# Side-chain changes in a minibinder against a gamma-glutamylcyclotransferase family protein

The binder covers a surface of the target, a gamma-glutamylcyclotransferase family protein from Chloroflexales, that runs from aromatic loops across a hydrophobic patch with an acidic rim to the polar end of a helix. All structures and binding outcomes here are computed predictions, not measurements.

Target sequence: MRPFFVYGTLKRGQTNYARFLAGHTVSETRAWLSAAALYTAGPYPFLVRAADLVPQNATVFGELIDVHPARYQHILALLDELEDYVPGRADNLYERVELPVQTVDGTRSAWVYVAGAAVEAAIRRGELRLIERGEW

Starting binder, 82 residues: GLIKKRRERKDKKAERLSKELKEVDKAAEEIVKEVTKEKEGKEAFEKAKERLKEYIEKKGFVSGKVFMAVLSEIVAYALERN

Computed backbone of the complex, before any changes:
Amino acid sequence: MRPFFVYGTLKRGQTNYARFLAGHTVSETRAWLSAAALYTAGPYPFLVRAADLVPQNATVFGELIDVHPARYQHILALLDELEDYVPGRADNLYERVELPVQTVDGTRSAWVYVAGAAVEAAIRRGELRLIERGEW
Amino acid sequence: GLIKKRRERKDKKAERLSKELKEVDKAAEEIVKEVTKEKEGKEAFEKAKERLKEYIEKKGFVSGKVFMAVLSEIVAYALERN
């Protein structure tokens, strides 16, 4: 089992946490990802790691969500559905990847939904705006 | 644009998925409660899975494939909490 690093609508106090995570978590821990930035075109952020899209010293702030073991596979399937992620599909808006994420107590390997190639291309075309603080 | 259009569909999907999830979880809880009156262990688990599968198929949920992919986990969780 692996925690989820969330940085948008799945954070505590956000709409999709209430819909899908509330009551099914073991913990929610403040966390961050270095050398990453957030972009948006509206009500959802996209996390990017491509060096040309990430300002110097940019950091994304969010939470590590540990889910109950009995709910893990169900939550994983629900979040993939929510993010419209299909393994191997070329036009995913989000890709689910494993990344080392930092907390005050050290680094943890986590699932992260990062911007897919189509979104990165849209950013390069100027269609999304940078979230300067790296926090949604 | 394409990102805006896909974003709008995602918001509608999130709301529908949440609604369907509540219906499925409630059905699983009710099924497990009934099945465990007469069965236990693996027999209860398999019977509850069969009944929940039939329920999902009959309802025709848009997200039905997601629920079918994790059918065992849904039932196991409902059994654990029963």
């Amino acid at each position: 089992m692996r925690p989820f690093f969330v940085y948008g609508t799945l954070k505590r106090g956000q709409t999709n946490y209430a819909r899908f995570l509330a009551g099914h978590t073991v913990s929610e821990t403040r966390a961050w990802l270095s050398a990453a930035a957030l972009y948006t075109a509206g009500p959802y952020p996209f996390l990017v790691r491509a060096a040309d899209l990430v300002p110097q010293n940019a950091t994304v702030f969010g939470e590590l969500i540990d889910v109950h073991p009995a709910r893990y596979q169900h939550i994983l399937a629900l979040l993939d559905e929510l993010e419209d992620y299909v393994p191997g599909r070329a036009d995913n808006l989000y890709e689910r990847v494993e990344l080392p994420v930092q907390t005050v107590d050290g680094t943890r390997s986590a699932w992260v939904y990062v911007a897919g190639a189509a979104v990165e291309a849209a950013i390069r075309r100027g269609e999304l705006r940078l979230i300067e603080r790296g926090e949604w | 644009g394409l990102i805006k259009k896909r974003r709008e569909r995602k918001d509608k999907k999130a709301e529908r998925l949440s609604k369907e999830l509540k219906e499925v979880d409630k059905a699983a809880e009710e099924i497990v409660k009934e099945v465990t009156k007469e069965k236990e262990g693996k027999e209860a688990f398999e019977k509850a899975k069969e009944r929940l599968k039939e329920y999902i198929e009959k309802k025709g949920f848009v997200s039905g494939k997601v629920f079918m992919a994790v059918l065992s986990e849904i039932v196991a969780y409902a059994l654990e909490r029963n």

Binder helix 1 lies across target Y44, F20, L78 and L82, while helix 3 follows the target helix around H74. Each candidate changes the best design so far and is compared with it. Residues belong to the binder unless marked as the target's.

1. In this model, Y77E/E80D appears to leave the binder far worse at binding the target. In helix 3, Y77 originally rests against target H24 and R71, while E80 only grazes target A70. The candidate cannot be placed reliably on the target. Loss of the aromatic ring is a plausible cause, although the two changes are not separated.

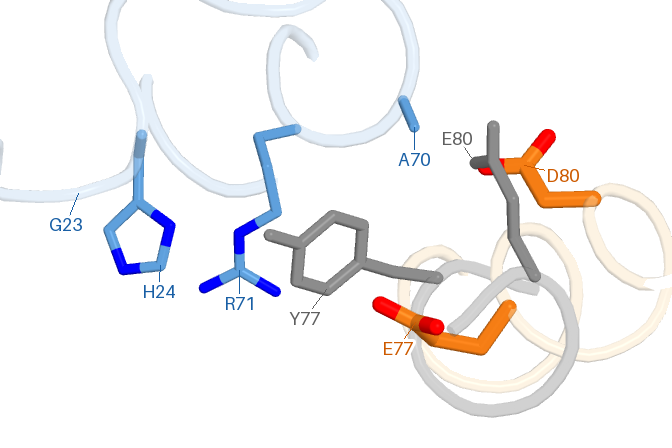
Y77E/E80D overlaid on the earlier pose near target H24, A70 and R71, with old side chains gray, new ones orange and target residues blue. Dashes in these pictures mark polar contacts in a single prediction; the text follows the consensus of the predictions, so the two can differ.

2. The R7Y/L17Y candidate shows reduced predicted binding. In helix 1, Y7 lies against target Y44 and Y94 but lacks the arginine's hydrogen bond to the target A41 backbone. Y17 keeps the leucine's contacts with target F20, L78 and E81 but loses target L82, and L21 leaves target L78. Tyrosine may be too bulky at position 17.

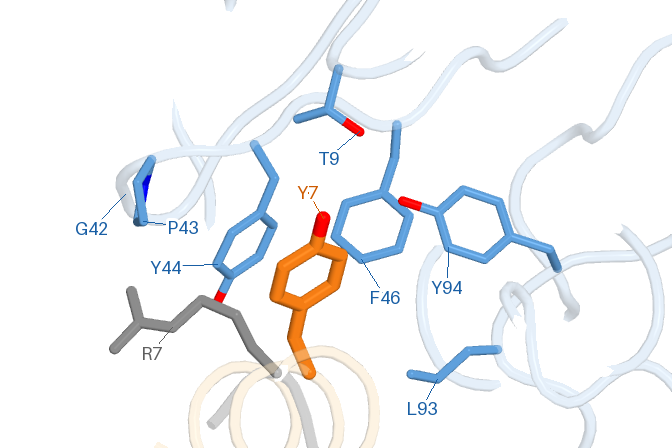
R7Y beside target P43, Y44 and Y94.

3. What R6F/A14F does, in the prediction, is sharply reduce binding. Phenylalanine cannot reproduce the salt bridge from R6 to target D84, and A14 sits just off target N16, R19, F20 and L82, where a ring may not fit. With no dependable model of the complex, either explanation remains possible.

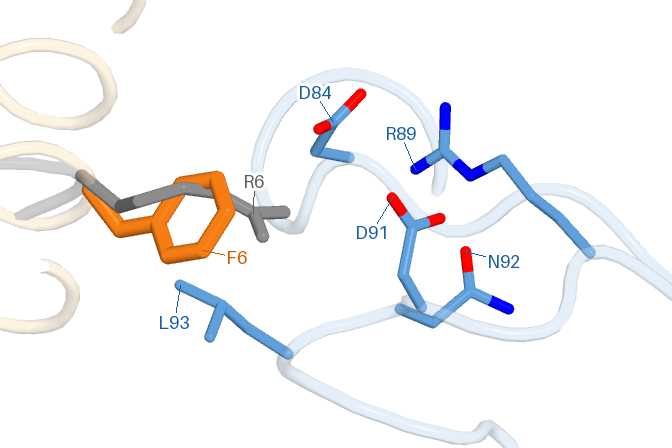
R6F near target D84, R89, D91 and L93.

4. D11P is expected to weaken binding greatly. D11 touches and hydrogen-bonds to target Y44, whereas the proline candidate has no well-defined binding position. Proline lacks a backbone amide hydrogen, so it probably distorts helix 1 as well as removing that bond.

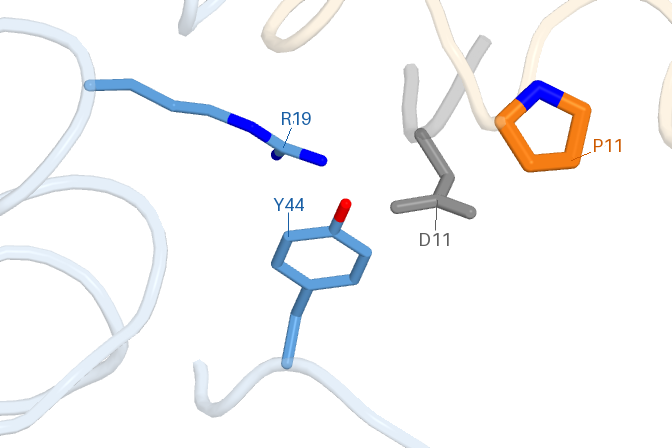
D11P overlaid on the earlier pose, with target R19 and Y44.

5. When D25W is introduced, the modelled complex is weaker. D25, in helix 1, only brushes target R71 and H74. The tryptophan settles against target H74, and R7 gains a hydrogen bond to target Y94. These added contacts do not explain the decline.

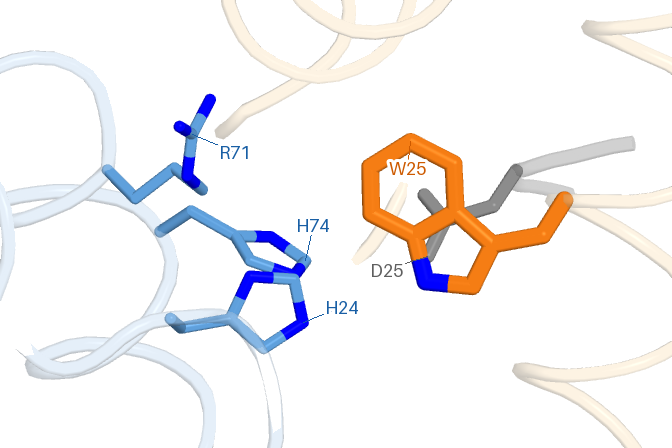
D25W near target H24, R71 and H74.

6. In this model, R7Y/E73Q appears to leave the binder better at binding the target. Y7 retains the arginine's contacts with the target A41–Y44 loop, adds hydrogen bonds to target T40 and the target Y44 backbone, and reaches target F46. In helix 3, the new glutamine keeps contact with target Q73, adds target H74 and forms a backbone hydrogen bond with target R71. Either change could account for the gain, and both are carried forward.

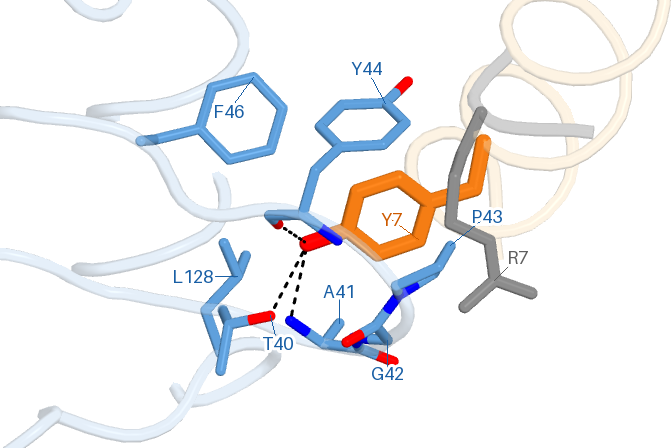
R7Y among target T40, A41, Y44 and F46.

7. The L21A candidate shows improved predicted binding. Alanine still touches target L78, as leucine does. Elsewhere, D11 gains a salt bridge and A14 a contact with target R19, while I3 leaves target V119 and K10 leaves target Y94. The smaller side chain may let helix 1 seat more favorably. L21A is carried forward.

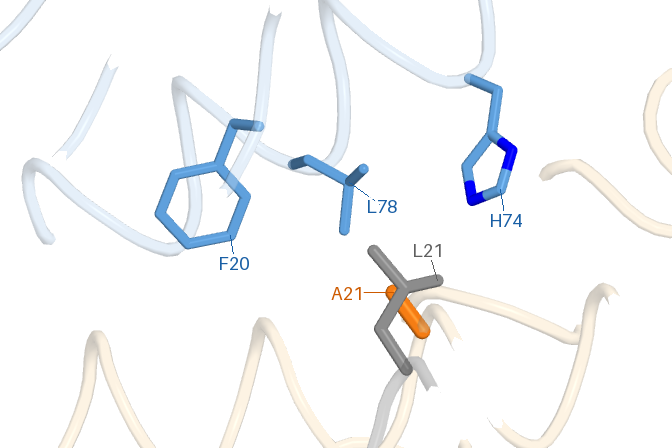
L21A beside target F20, H74 and L78.

8. What K22Q does is leave predicted binding essentially as it is. K22 makes only glancing contact with target R19, and glutamine finds no lasting partner, which suggests a peripheral position. The change is not kept.

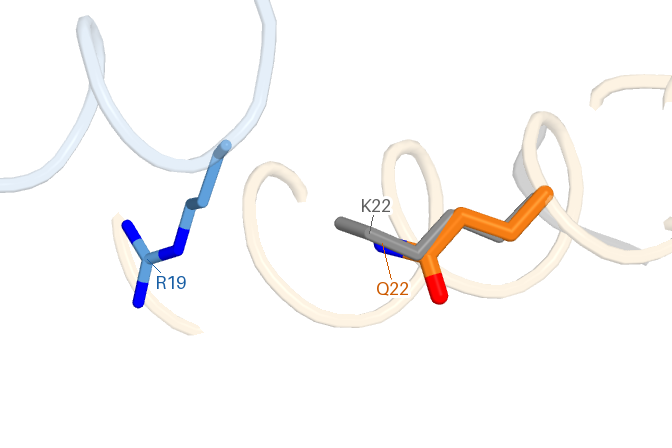
K22Q near target R19.

9. K13A is expected to leave binding about the same. K13 lies against target E81, hydrogen-bonds to its backbone and forms a salt bridge with target D84, none of which alanine preserves. These interactions may add little because water competes for polar groups at an interface rim. K13 is retained.

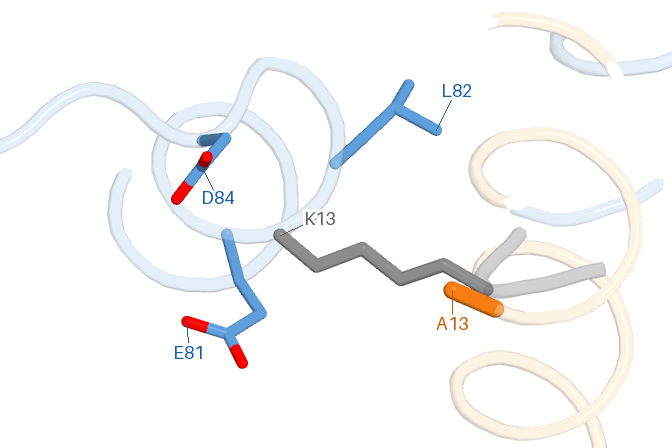
K13A beside target E81, L82 and D84.

10. When Y7R/K58R is introduced, the modelled complex is about as tight as before. R7 keeps target P43 and Y44 but gives up the tyrosine's contacts with target T40, A41, G42 and F46. Position 58, in helix 2, has no stable target contact with either side chain. This hints that E73Q contributes more than R7Y to candidate 6, without isolating it. Neither change is kept.

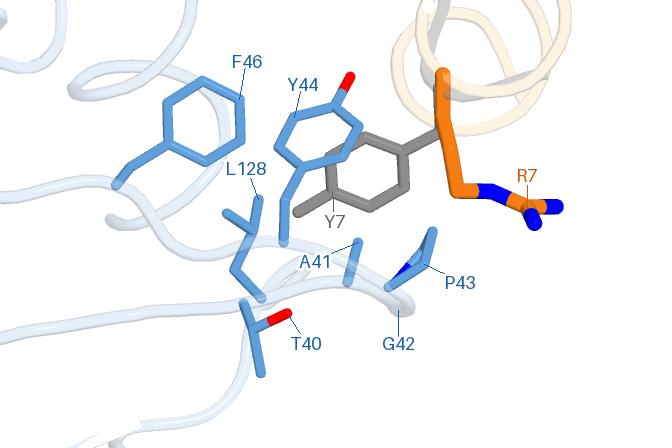
Y7R among target T40, P43, Y44 and F46.

11. In this model, F67N/Y77E appears to leave the binder much worse at binding the target. N67 loses the phenylalanine's faint contact with target H74 and L78. E77 still touches target A70 and trades the ring's packing against target R71 for a salt bridge, while V66 parts from target A77 and E81. A new charge pair apparently cannot make up for removing both aromatic side chains.

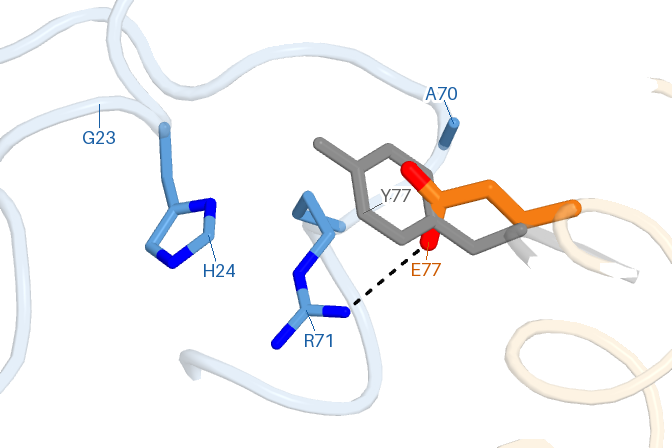
Y77E near target H24, A70 and R71.

12. The R6K/K13Q candidate shows essentially unchanged predicted binding. Q13 loses the lysine's contacts with target E81 and D84. K6 stays against target L93, like the arginine, and forms its own salt bridge with target D84. That bridge need not be compensating, since K13A alone is also tolerated. Neither change is adopted.

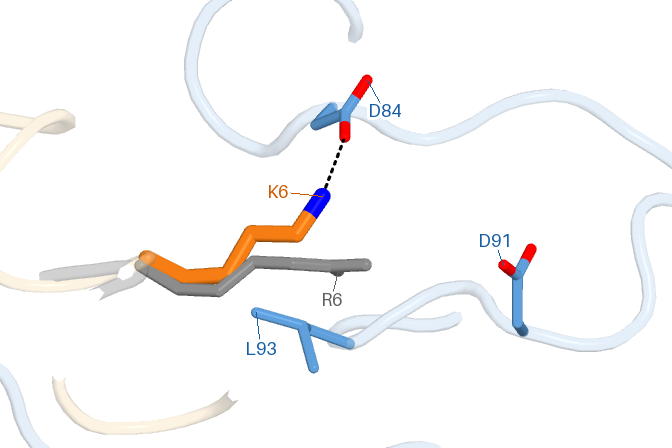
R6K beside target D84, D91 and L93.

13. The computed effect of D25K/V66L is to reduce binding. In the best design so far, D25 forms a salt bridge with target R71, whereas K25 merely skims target H24. L66 adds target L78 to the valine's contacts with target A77 and E81, and binder Q73 loses its hydrogen bond to the target Y72 backbone. Charge reversal near an arginine is a likely cost, though the larger leucine may contribute.

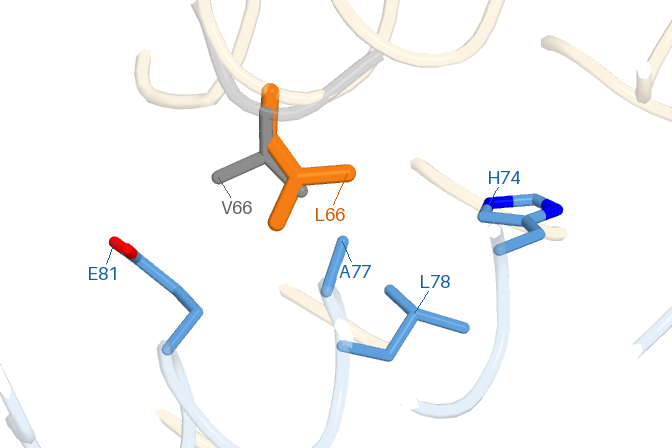
V66L near target A77, L78 and E81.

14. Q73V is expected to weaken binding severely. Binder Q73 hydrogen-bonds to the backbone of target Y72, Q73 and H74 and rests against target A70, R71 and Q73. Valine scarcely reaches the target, and V66 and V70 also lose contacts, although A69 and D11 gain some. The long polar side chain seems to anchor helix 3 at the start of the target helix, which a short nonpolar one cannot do.

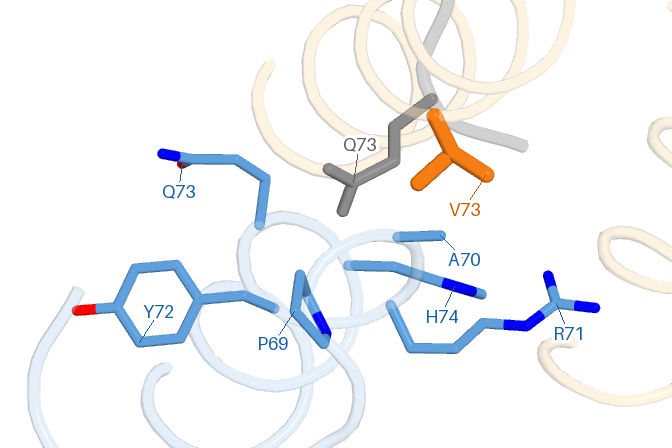
Binder Q73V beside target residues P69 to H74.

15. When V70P is introduced, the predicted complex is about equally tight. Proline keeps the valine's contacts with target Q73 and H74 and adds target A77, while V66 gains target L78. This site in helix 3 appears to accommodate proline, unlike position 11, but V70 is retained.

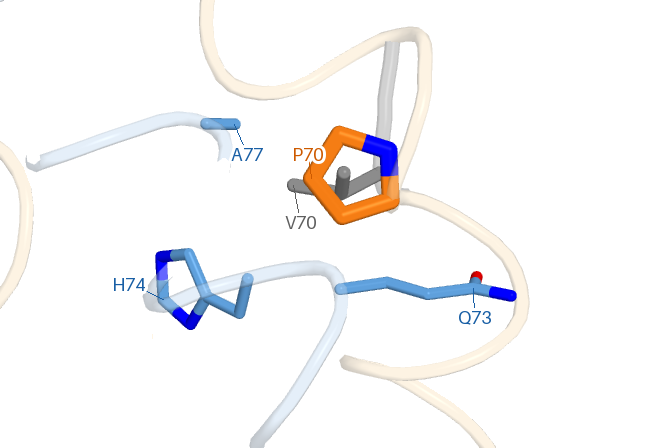
V70P against target Q73, H74 and A77.

16. In this model, K10L/S18H appears to leave the binder far worse at binding the target. K10 lies along target Y44 and L82 and pairs with target E83, while S18 fits against target R19 and F20 and hydrogen-bonds to the former's backbone. No trustworthy arrangement emerges for the candidate. Leucine removes the charge and histidine may crowd a small site, but their effects cannot be told apart.

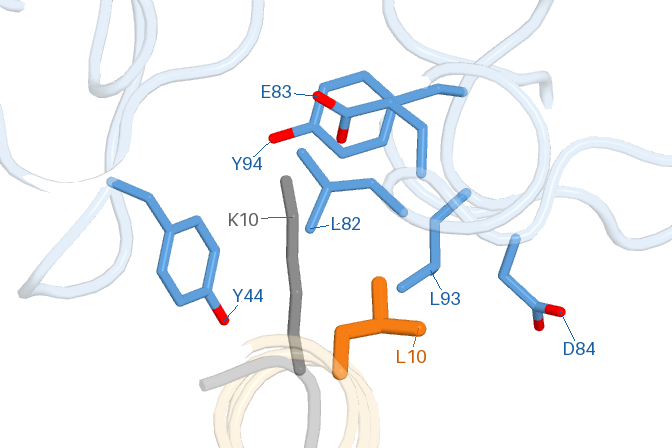
K10L among target Y44, L82, E83 and Y94.

17. The Y77W candidate shows about the same predicted binding. Tryptophan preserves the tyrosine's packing against target A70 and R71 and extends to target H68, while binder Q73 loses its contact with target A70 and its bond to the target Y72 backbone. Either aromatic ring seems adequate, and Y77 stays.

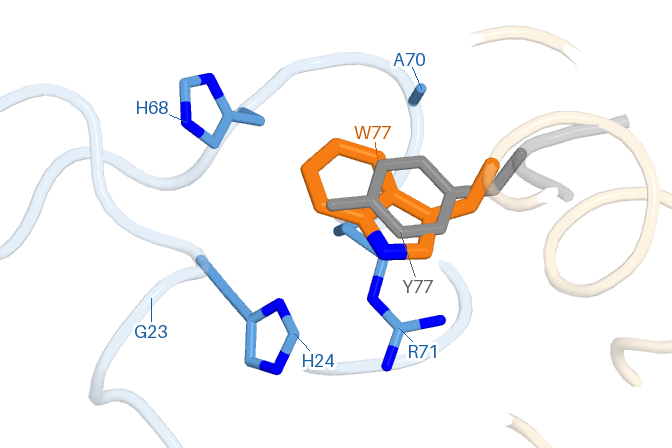
Y77W near target H68, A70 and R71.

The best design overall is candidate 7, which carries R7Y/L21A/E73Q and is predicted to bind far better than the starting binder.

Final sequence: GLIKKRYERKDKKAERLSKEAKEVDKAAEEIVKEVTKEKEGKEAFEKAKERLKEYIEKKGFVSGKVFMAVLSQIVAYALERN

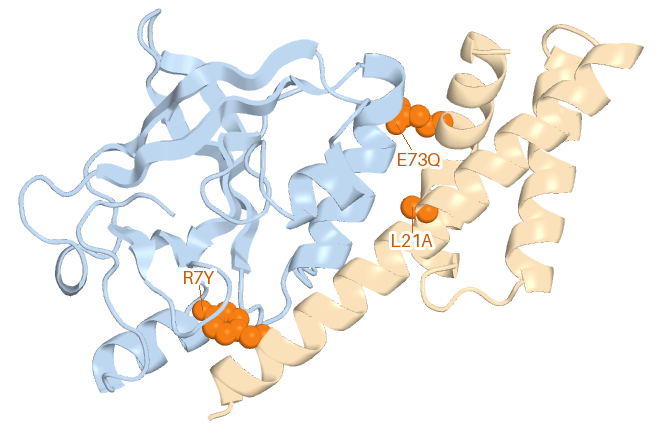
The final complex, with the target pale blue, the binder pale orange and the R7Y/L21A/E73Q side chains as orange spheres.

Against this target, the predictions most clearly favor glutamine at binder position 73, bonding to the backbone of target Y72–H74, and alanine over leucine at position 21, facing target L78. Less directly, paired changes support an aromatic ring at 77 against target R71, lysine at 10 beside target E83, leucine at 17 on the hydrophobic patch, and small residues at 14 and 18. Aspartates at 11 and 25 complement target R19 and R71. Tyrosine or arginine appears to serve at 7, and arginine or lysine at 6, while positions 13 and 22 tolerate loss of their charge.

The predictions disfavor proline at 11, tryptophan at 25 and valine at 73, along with combinations that put glutamate at 77, lysine at 25 or bulky rings at 14, 17 or 18. Added contacts alone do not reliably improve predicted binding.